Client: The target is UPF0250 protein ENK20_04230 from Gammaproteobacteria: MAGDRLELPGIEFPCDFAVKAIGPAGGGLEGEVVAVVRRHAPDLGEGAVRTRPSAGGRYLAVTVRLRARSREQLERIYRELHALESVLMVL

The starting nanobody, numbered sequentially along its chain, is: DVQLVESGGGVVQPGGSLRLSCVASGYVYGILYMGWYRQAPGKEREKVAHINSRGYIGYADSAKGRFTISRDESKNTVYLQMNSLRPEDTAAYYCRAAESSDLQFYWGQGTLVTVSS

Folding the sequences together gives this model.
């Protein structure tokens, strides 16, 4: 099942990393995204989470900053975020 | 506005291969996400594969092991290598992209893939 591997050439761990998930506004997107990230990075700092609505208000971008400690940690985060029904894309 | 142009569709026999291309142009900022979707007659459009600006690649279960997404060094062209094609892969295949500046999403016009014996 090699197709789900995260390809981050040139990255060295640990590093500061920002994960951005985008999905429909008006739902629980922020809560769902934060719950996934915190499950794998429980030491999120204050101010780690930012949200930005689209110009038309249809979408929300949720950005979570973390100290990424391994490729495996990031791969689990991306996989779980991608599996959320409310997430259209993870950047 | 971003323009997406797909190519590479056609008619192949089961077990055959096709390589789809999608070229993005007209963007002002970087392209953050490119992906492939497909829509079979009478069905809803579904994700097939995607790649983001950080190199994360994801596949739908139906594509795993048979399809490979890749992109060129400039990150404005994405490819979908489709191997071991089956009749149920018959669909219009659409490129989708996101640009960073406004959370704007774009679709291409589609390229038709027909897998028939």
């Amino acid at each position: 099942m090699a197709g789900d591997r995260l390809e981050l050439p040139g990255i060295e761990f640990p590093c500061d990393f920002a994960v951005k998930a985008i999905g429909p506004a008006g739902g629980g997107l922020e809560g769902e995204v934060v719950a996934v990230v915190r499950r794998h990075a429980p030491d999120l700092g204050e101010g780690a989470v930012r949200t930005r609505p689209s110009a038309g208000g249809r979408y929300l971008a949720v950005t979570v900053r973390l100290r990424a400690r391994s490729r495996e940690q990031l791969e689990r985060i991306y996989r779980e975020l991608h599996a959320l029904e409310s997430v259209l894309m993870v950047l | 506005d971003v323009q997406l142009v797909e190519s590479g569709g056609g008619v192949v026999q089961p077990g055959g291969s096709l390589r789809l291309s999608c070229v993005a142009s007209g963007y002002v900022y970087g392209i953050l996400y490119m992906g492939w979707y497909r829509q079979a007659p009478g069905k809803e459009r579904e994700k097939v594969a995607h790649i983001n600006s950080r190199g994360y690649i994801g596949y739908a279960d139906s594509a795993k092991g048979r399809f490979t997404i890749s992109r060129d060094e400039s990150k404005n062209t994405v490819y979908l290598q489709m191997n071991s094609l089956r009749p149920e892969d018959t669909a219009a295949y659409y490129c989708r992209a996101a640009e960073s500046s406004d959370l704007q999403f774009y679709w291409g016009q589609g390229t038709l893939v027909t897998v028939s014996s």

Consultant: All structures and outcomes here are computed predictions, not laboratory measurements.

Client: Does Y56N, in CDR2, compromise predicted binding relative to the starting design?

Consultant: Yes, it does. The mutation trades an aromatic ring for a small amide, but neither version docks reliably, so no contact explains the loss. Y56 stays.

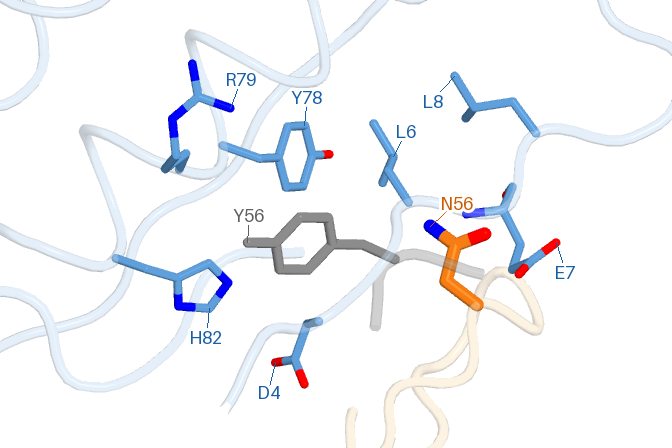
Y56N near target L6, Y78 and H82, with the old side chain gray, the new one orange and target residues blue. Each close-up shows one of several predicted models, with close polar atoms joined by dashes; a bond that most other predictions lack is treated as absent in the text.

Client: Is modelled binding tighter or looser after L32I+Y56F, in CDR1 and CDR2?

Consultant: Neither, really. Both are conservative changes, reshaping a greasy side chain and removing a hydroxyl. The placement remains uncertain, and we keep neither.

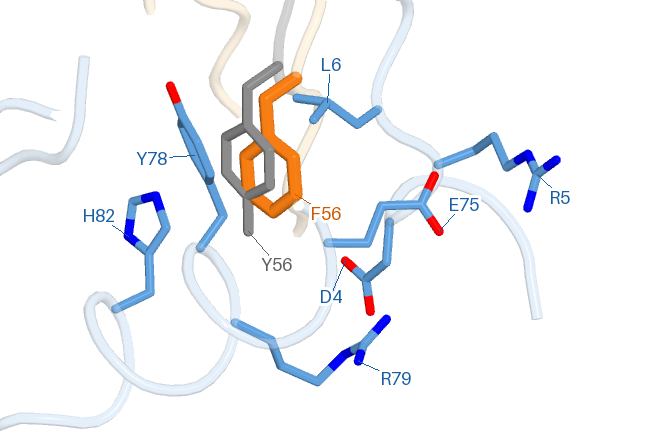
Y56F with target L6, Y78, R79 and H82.

Client: Would you label Q104E, in CDR3, a predicted gain, loss or neutral?

Consultant: Neutral. It adds a negative charge at nearly the same size, without settling the binder onto the target. The start remains the working design.

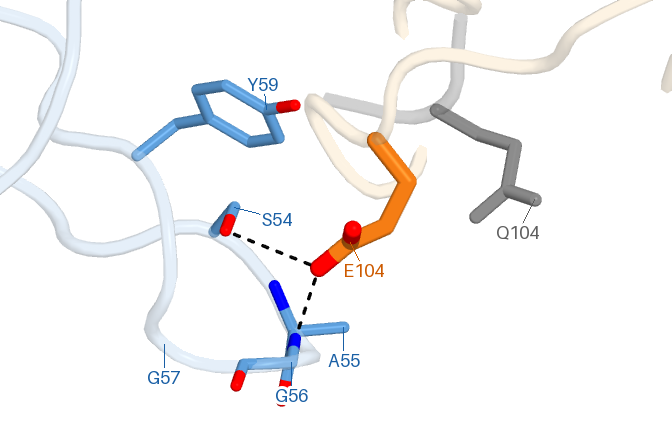
Q104E with target S54, A55 and Y59.

Client: Is the H50T design, changed in CDR2, predicted to be a stronger binder?

Consultant: No, it binds about as well. With no dependable complex for either histidine or the smaller threonine, this says little about the position. H50 stays.

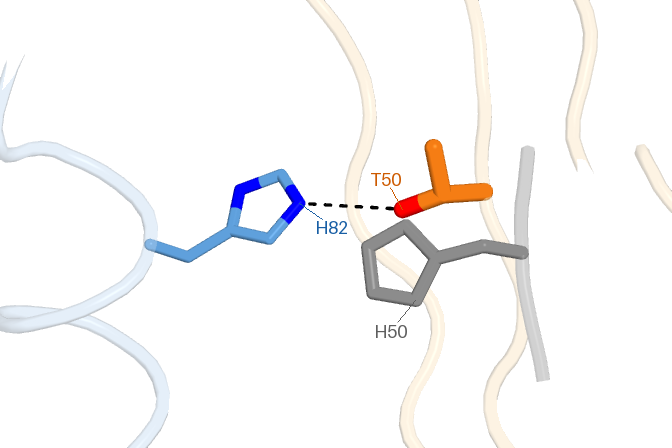
H50T with target H82.

Client: Is the target expected to be bound less tightly after L103R+F105M in CDR3?

Consultant: Yes, less tightly. Adding a charge and removing a ring may spoil a hydrophobic patch, but there is no trustworthy pose to confirm that. Both are dropped.

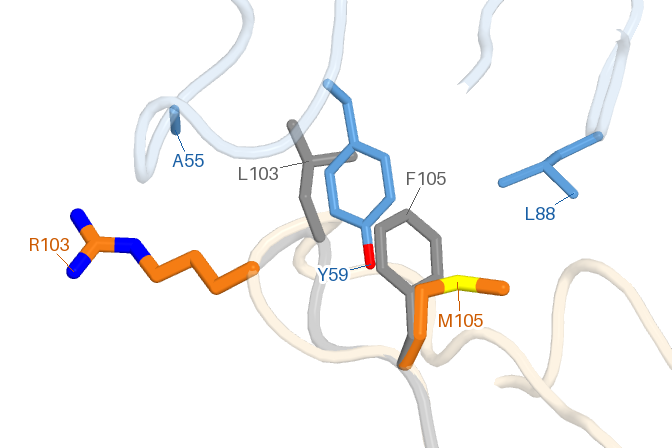
L103R+F105M near target A55, Y59 and L88, with the old binder laid onto the new pose.

Client: Does G58N+L103V, in CDR2 and CDR3, compromise predicted binding?

Consultant: No, it's an improvement, and a well-defined complex appears. Binder N58 rests against H82 on a target helix, while V103 meets I22 on a target strand. Asparagine offers a side chain where glycine has none, and valine plausibly suits its greasy neighbor, though their contributions can't be separated. This becomes the working design.

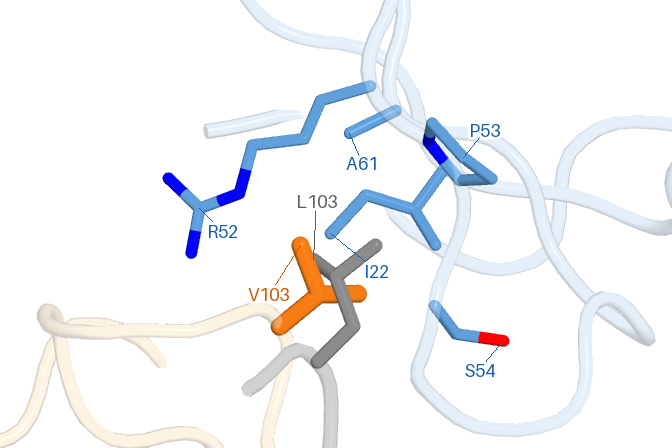
L103V with target I22, R52, P53 and A61.

Client: Tighter or looser in the prediction after N52Y+Y59V, both in CDR2?

Consultant: Much looser, and the placement becomes uncertain again. In the working design, N52 hydrogen-bonds to the target's V90 backbone and touches its last residue, L91, while binder Y59 lies against target A2. A bulky ring may not fit where the amide sits, or valine may be too short to replace tyrosine. We discard both.

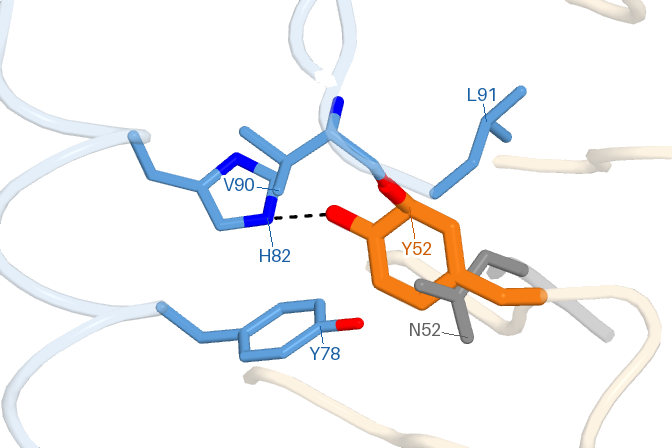
N52Y with target Y78, H82, V90 and L91.

Client: Is G55H, in CDR2, a computed gain, loss or neutral?

Consultant: A loss. G55 only grazes R5 and E7 in the target's N-terminal loop, yet histidine leaves no reliable pose. Perhaps space is tight, or CDR2 needs glycine's backbone freedom. G55 stays.

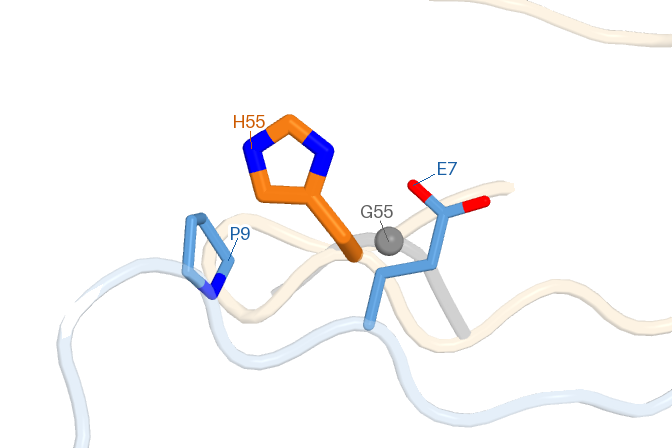
G55H with target E7 and P9.

Client: Does L32F+Y33N, in CDR1, make a stronger binder in the prediction?

Consultant: No, about the same. Binder L32 touches target L91, whereas F32 finds no consistent partner. Position 33 shifts from target M89 to L91, and V103 loses target I22. In exchange, binder H50 reaches M89, and framework residues Y37 and K47 hydrogen-bond to the backbones of target L88 and H82. These changes seem to cancel, and we keep neither mutation.

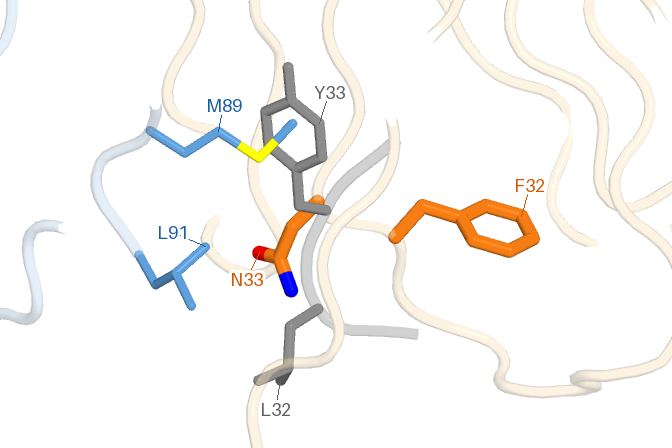
L32F+Y33N with target M89 and L91.

Client: Will the modelled target be held less tightly after L32A+A98L, in CDR1 and CDR3?

Consultant: No, about equally tightly. Alanine at 32 still reaches target L91, and leucine at 98 adds L91 to alanine's contact with M89. Binder H50 also meets M89, V103 meets target S54, and R96 hydrogen-bonds to target Y59. The extra contacts bring no clear advantage, so the working design stands.

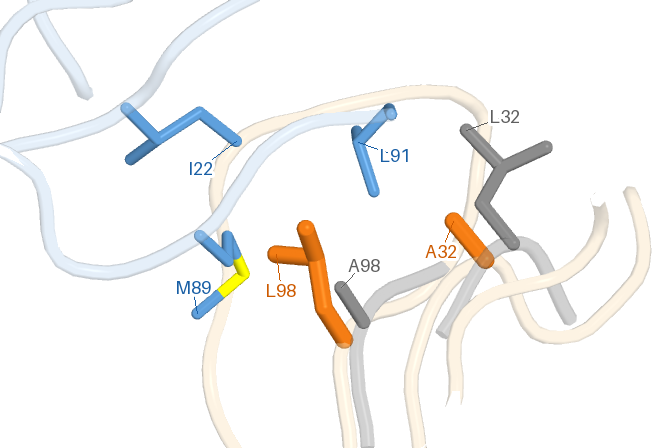
L32A+A98L with target I22, M89 and L91.

Client: Does R54Y, in CDR2, compromise predicted binding?

Consultant: No, it improves it. R54 touches target F17 and hydrogen-bonds to Y78 and the A18 backbone. Tyrosine gives up those bonds but nestles among target L6, L8, F17 and L91, keeping the backbone-to-backbone bond with E7. Binder V103 also gains target S54. The hydrophobic cluster around position 54 probably suits a ring better than a charge. R54Y joins the working design.

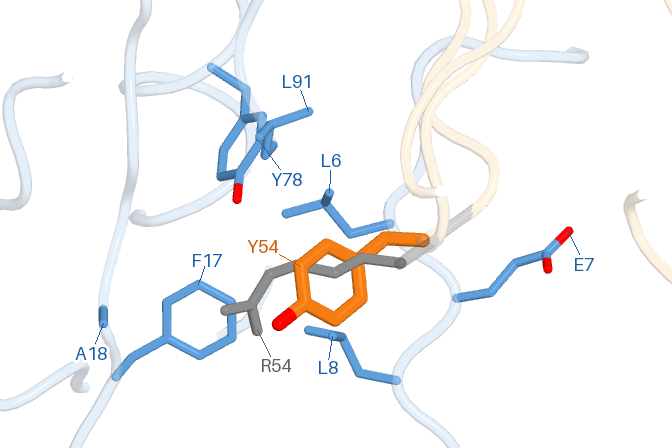
R54Y with target L6, E7, L8, F17 and L91.

Client: Is computed binding tighter or looser after Y56S+S101R, in CDR2 and CDR3?

Consultant: Far looser, with no convincing pose left. Binder Y56 lies across target D4, L6, Y78 and H82 and hydrogen-bonds to the R79 backbone, a span serine is too small to cover. S101 only brushes target R52, where another arginine could be repelled. Either might be responsible, and both are dropped.

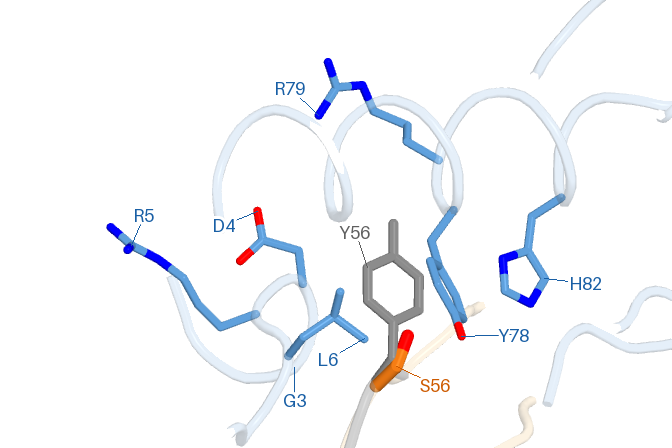
Y56S near target L6, Y78, R79 and H82, with the variant laid onto the earlier design's pose.

Client: How would you label the prediction for Y56F alone: gain, loss or neutral?

Consultant: Loss. Phenylalanine keeps the ring against target D4, L6, Y78 and H82 and touches R79, but cannot hydrogen-bond to its backbone. That suggests the hydroxyl helps in this pose. The earlier neutral result with L32I comes from a binder with no settled pose, which could hide the effect. Y56 stays.

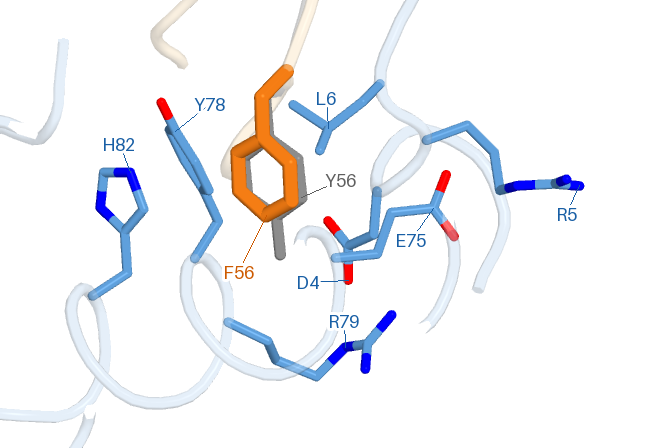
Y56F with target D4, L6, Y78, R79 and H82.

Client: Is the Y33V design, changed in CDR1, expected to bind more strongly?

Consultant: No, it's a weaker binder. Valine still touches target M89 and L91, but N52 loses its bond to the target's V90 backbone and Y54 loses L91. Binder V103 moves from target I22 to R52 and P53, and R96 gains M89. The tyrosine may help position its neighbors in this design, so we keep it.

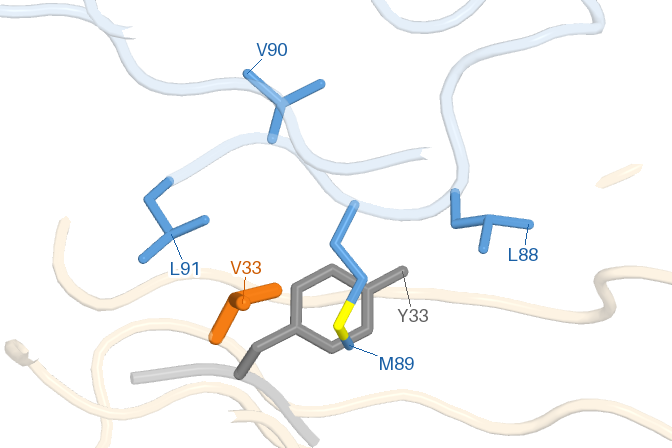
Y33V with target L88, M89, V90 and L91.

Client: Will the target be bound less tightly, by prediction, after Y33H+Y56R in CDR1 and CDR2?

Consultant: Yes, much less tightly, and the docking turns unreliable. Histidine puts a smaller, more polar ring where Y33 meets target M89 and L91. Arginine brings a flexible, charged chain where Y56 lies between the target's loop and helix. Both could disturb the packing, and neither is kept.

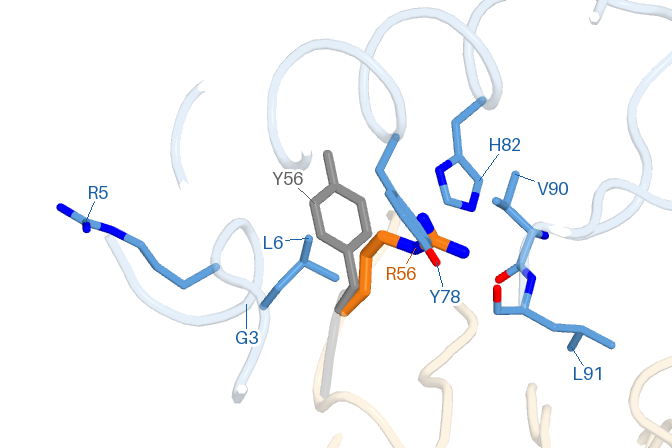
Y56R near target L6, Y78 and H82, with the variant laid onto the earlier design's pose.

Client: Does L32S, in CDR1, compromise modelled binding?

Consultant: No, it's an improvement. Leucine sits against target L91 and serine only skims it, but binder S100 gains a hydrogen bond to target K20 involving the backbone. The leucine contact looks dispensable, and serine may let CDR3 settle differently. L32S enters the working design.

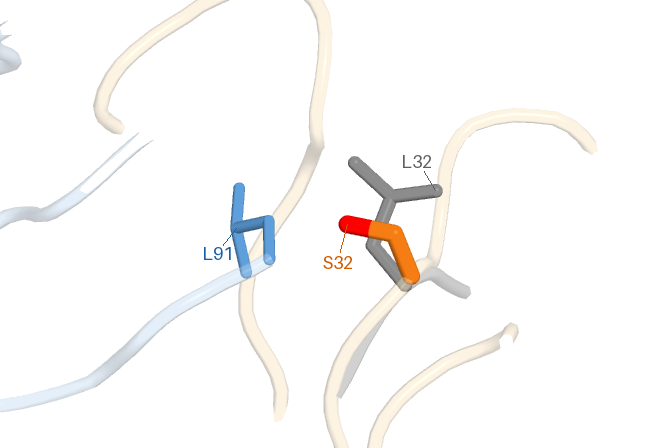
L32S with target L91.

Client: Tighter or looser predicted binding after Y33G, in CDR1?

Consultant: Looser. Without the ring, position 33 hardly reaches target M89 and L91. N52 again loses its bond to the V90 backbone, and Y54 loses target L6 and L91. New contacts from H50 to target M89 and V103 to target R52 apparently don't compensate. The working design is unchanged.

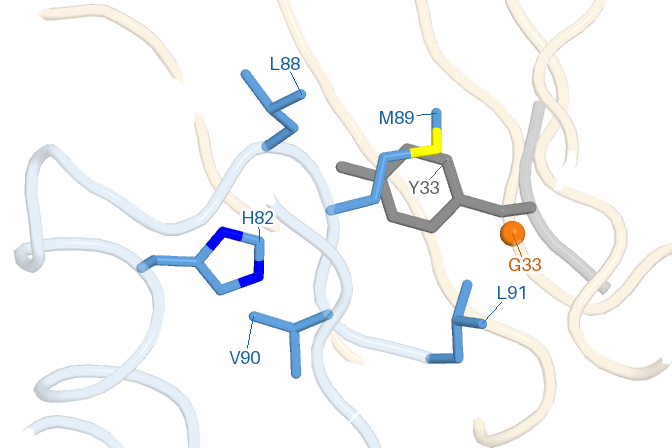
Y33G with target H82, M89, V90 and L91.

Client: And Y33G+S100E, in CDR1 and CDR3: predicted gain, loss or neutral?

Consultant: Gain. Where S100 has only its bond to target K20, glutamate forms a salt bridge with that lysine, leans against it and L91, and makes a hydrogen bond to target R52 involving the backbone. G33 still makes little contact, and Y54 still loses L6 and L91. However, N52 switches its bond from the V90 backbone to that of L91, S32 closes on L91, and H50 meets M89.

Since Y33G alone is a loss, S100E accounts for the turnaround, probably through charge pairing. Whether it needs the room glycine leaves is unknown, because S100E never appears alone. Both are kept.

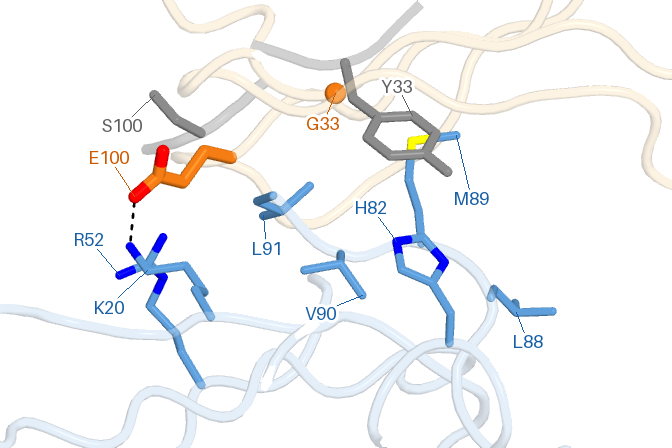
Y33G+S100E with target K20, R52, M89 and L91.

Client: Which design is best overall?

Consultant: The one carrying L32S+Y33G+R54Y+G58N+S100E+L103V, which has a confidently modelled interface and is predicted to bind far better than the start: DVQLVESGGGVVQPGGSLRLSCVASGYVYGISGMGWYRQAPGKEREKVAHINSYGYINYADSAKGRFTISRDESKNTVYLQMNSLRPEDTAAYYCRAAEESDVQFYWGQGTLVTVSS

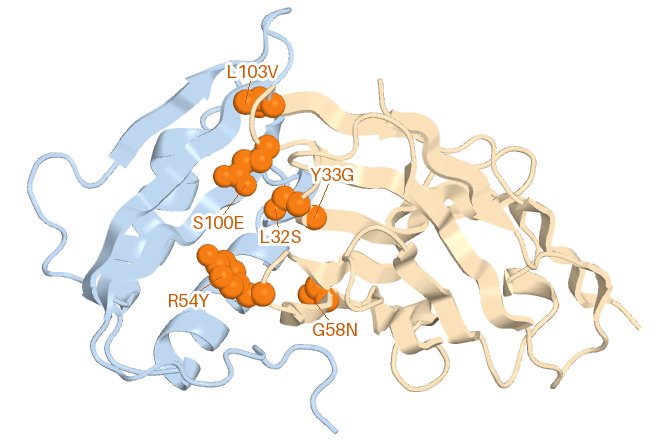
The final complex, with the target pale blue, the binder pale orange and side chains that differ from the start as orange spheres.

Client: What does this target want from a binder?

Consultant: In CDR2, the predictions favor tyrosine at 54, against target L8 and F17 with its backbone bonded to E7, and tyrosine at 56, between the target's N-terminal loop and the helix bearing Y78 and H82. They also support keeping G55, a compact polar N52 bonded to the target's C-terminal backbone, and N58 beside H82.

In CDR3, they favor an acidic residue at 100 facing target K20, and hydrophobic residues across the target's strands: V103 near I22 and A61, and F105 near I22, L88 and M89. In CDR1, serine is favored at 32 beside target L91.

They argue against replacing Y56, even with phenylalanine, adding bulk at 55, or shrinking Y33 without a compensating change. Designs with tyrosine at 52 or arginine at 56, 101 or 103 also fare poorly, though each carries a second mutation that may share the blame.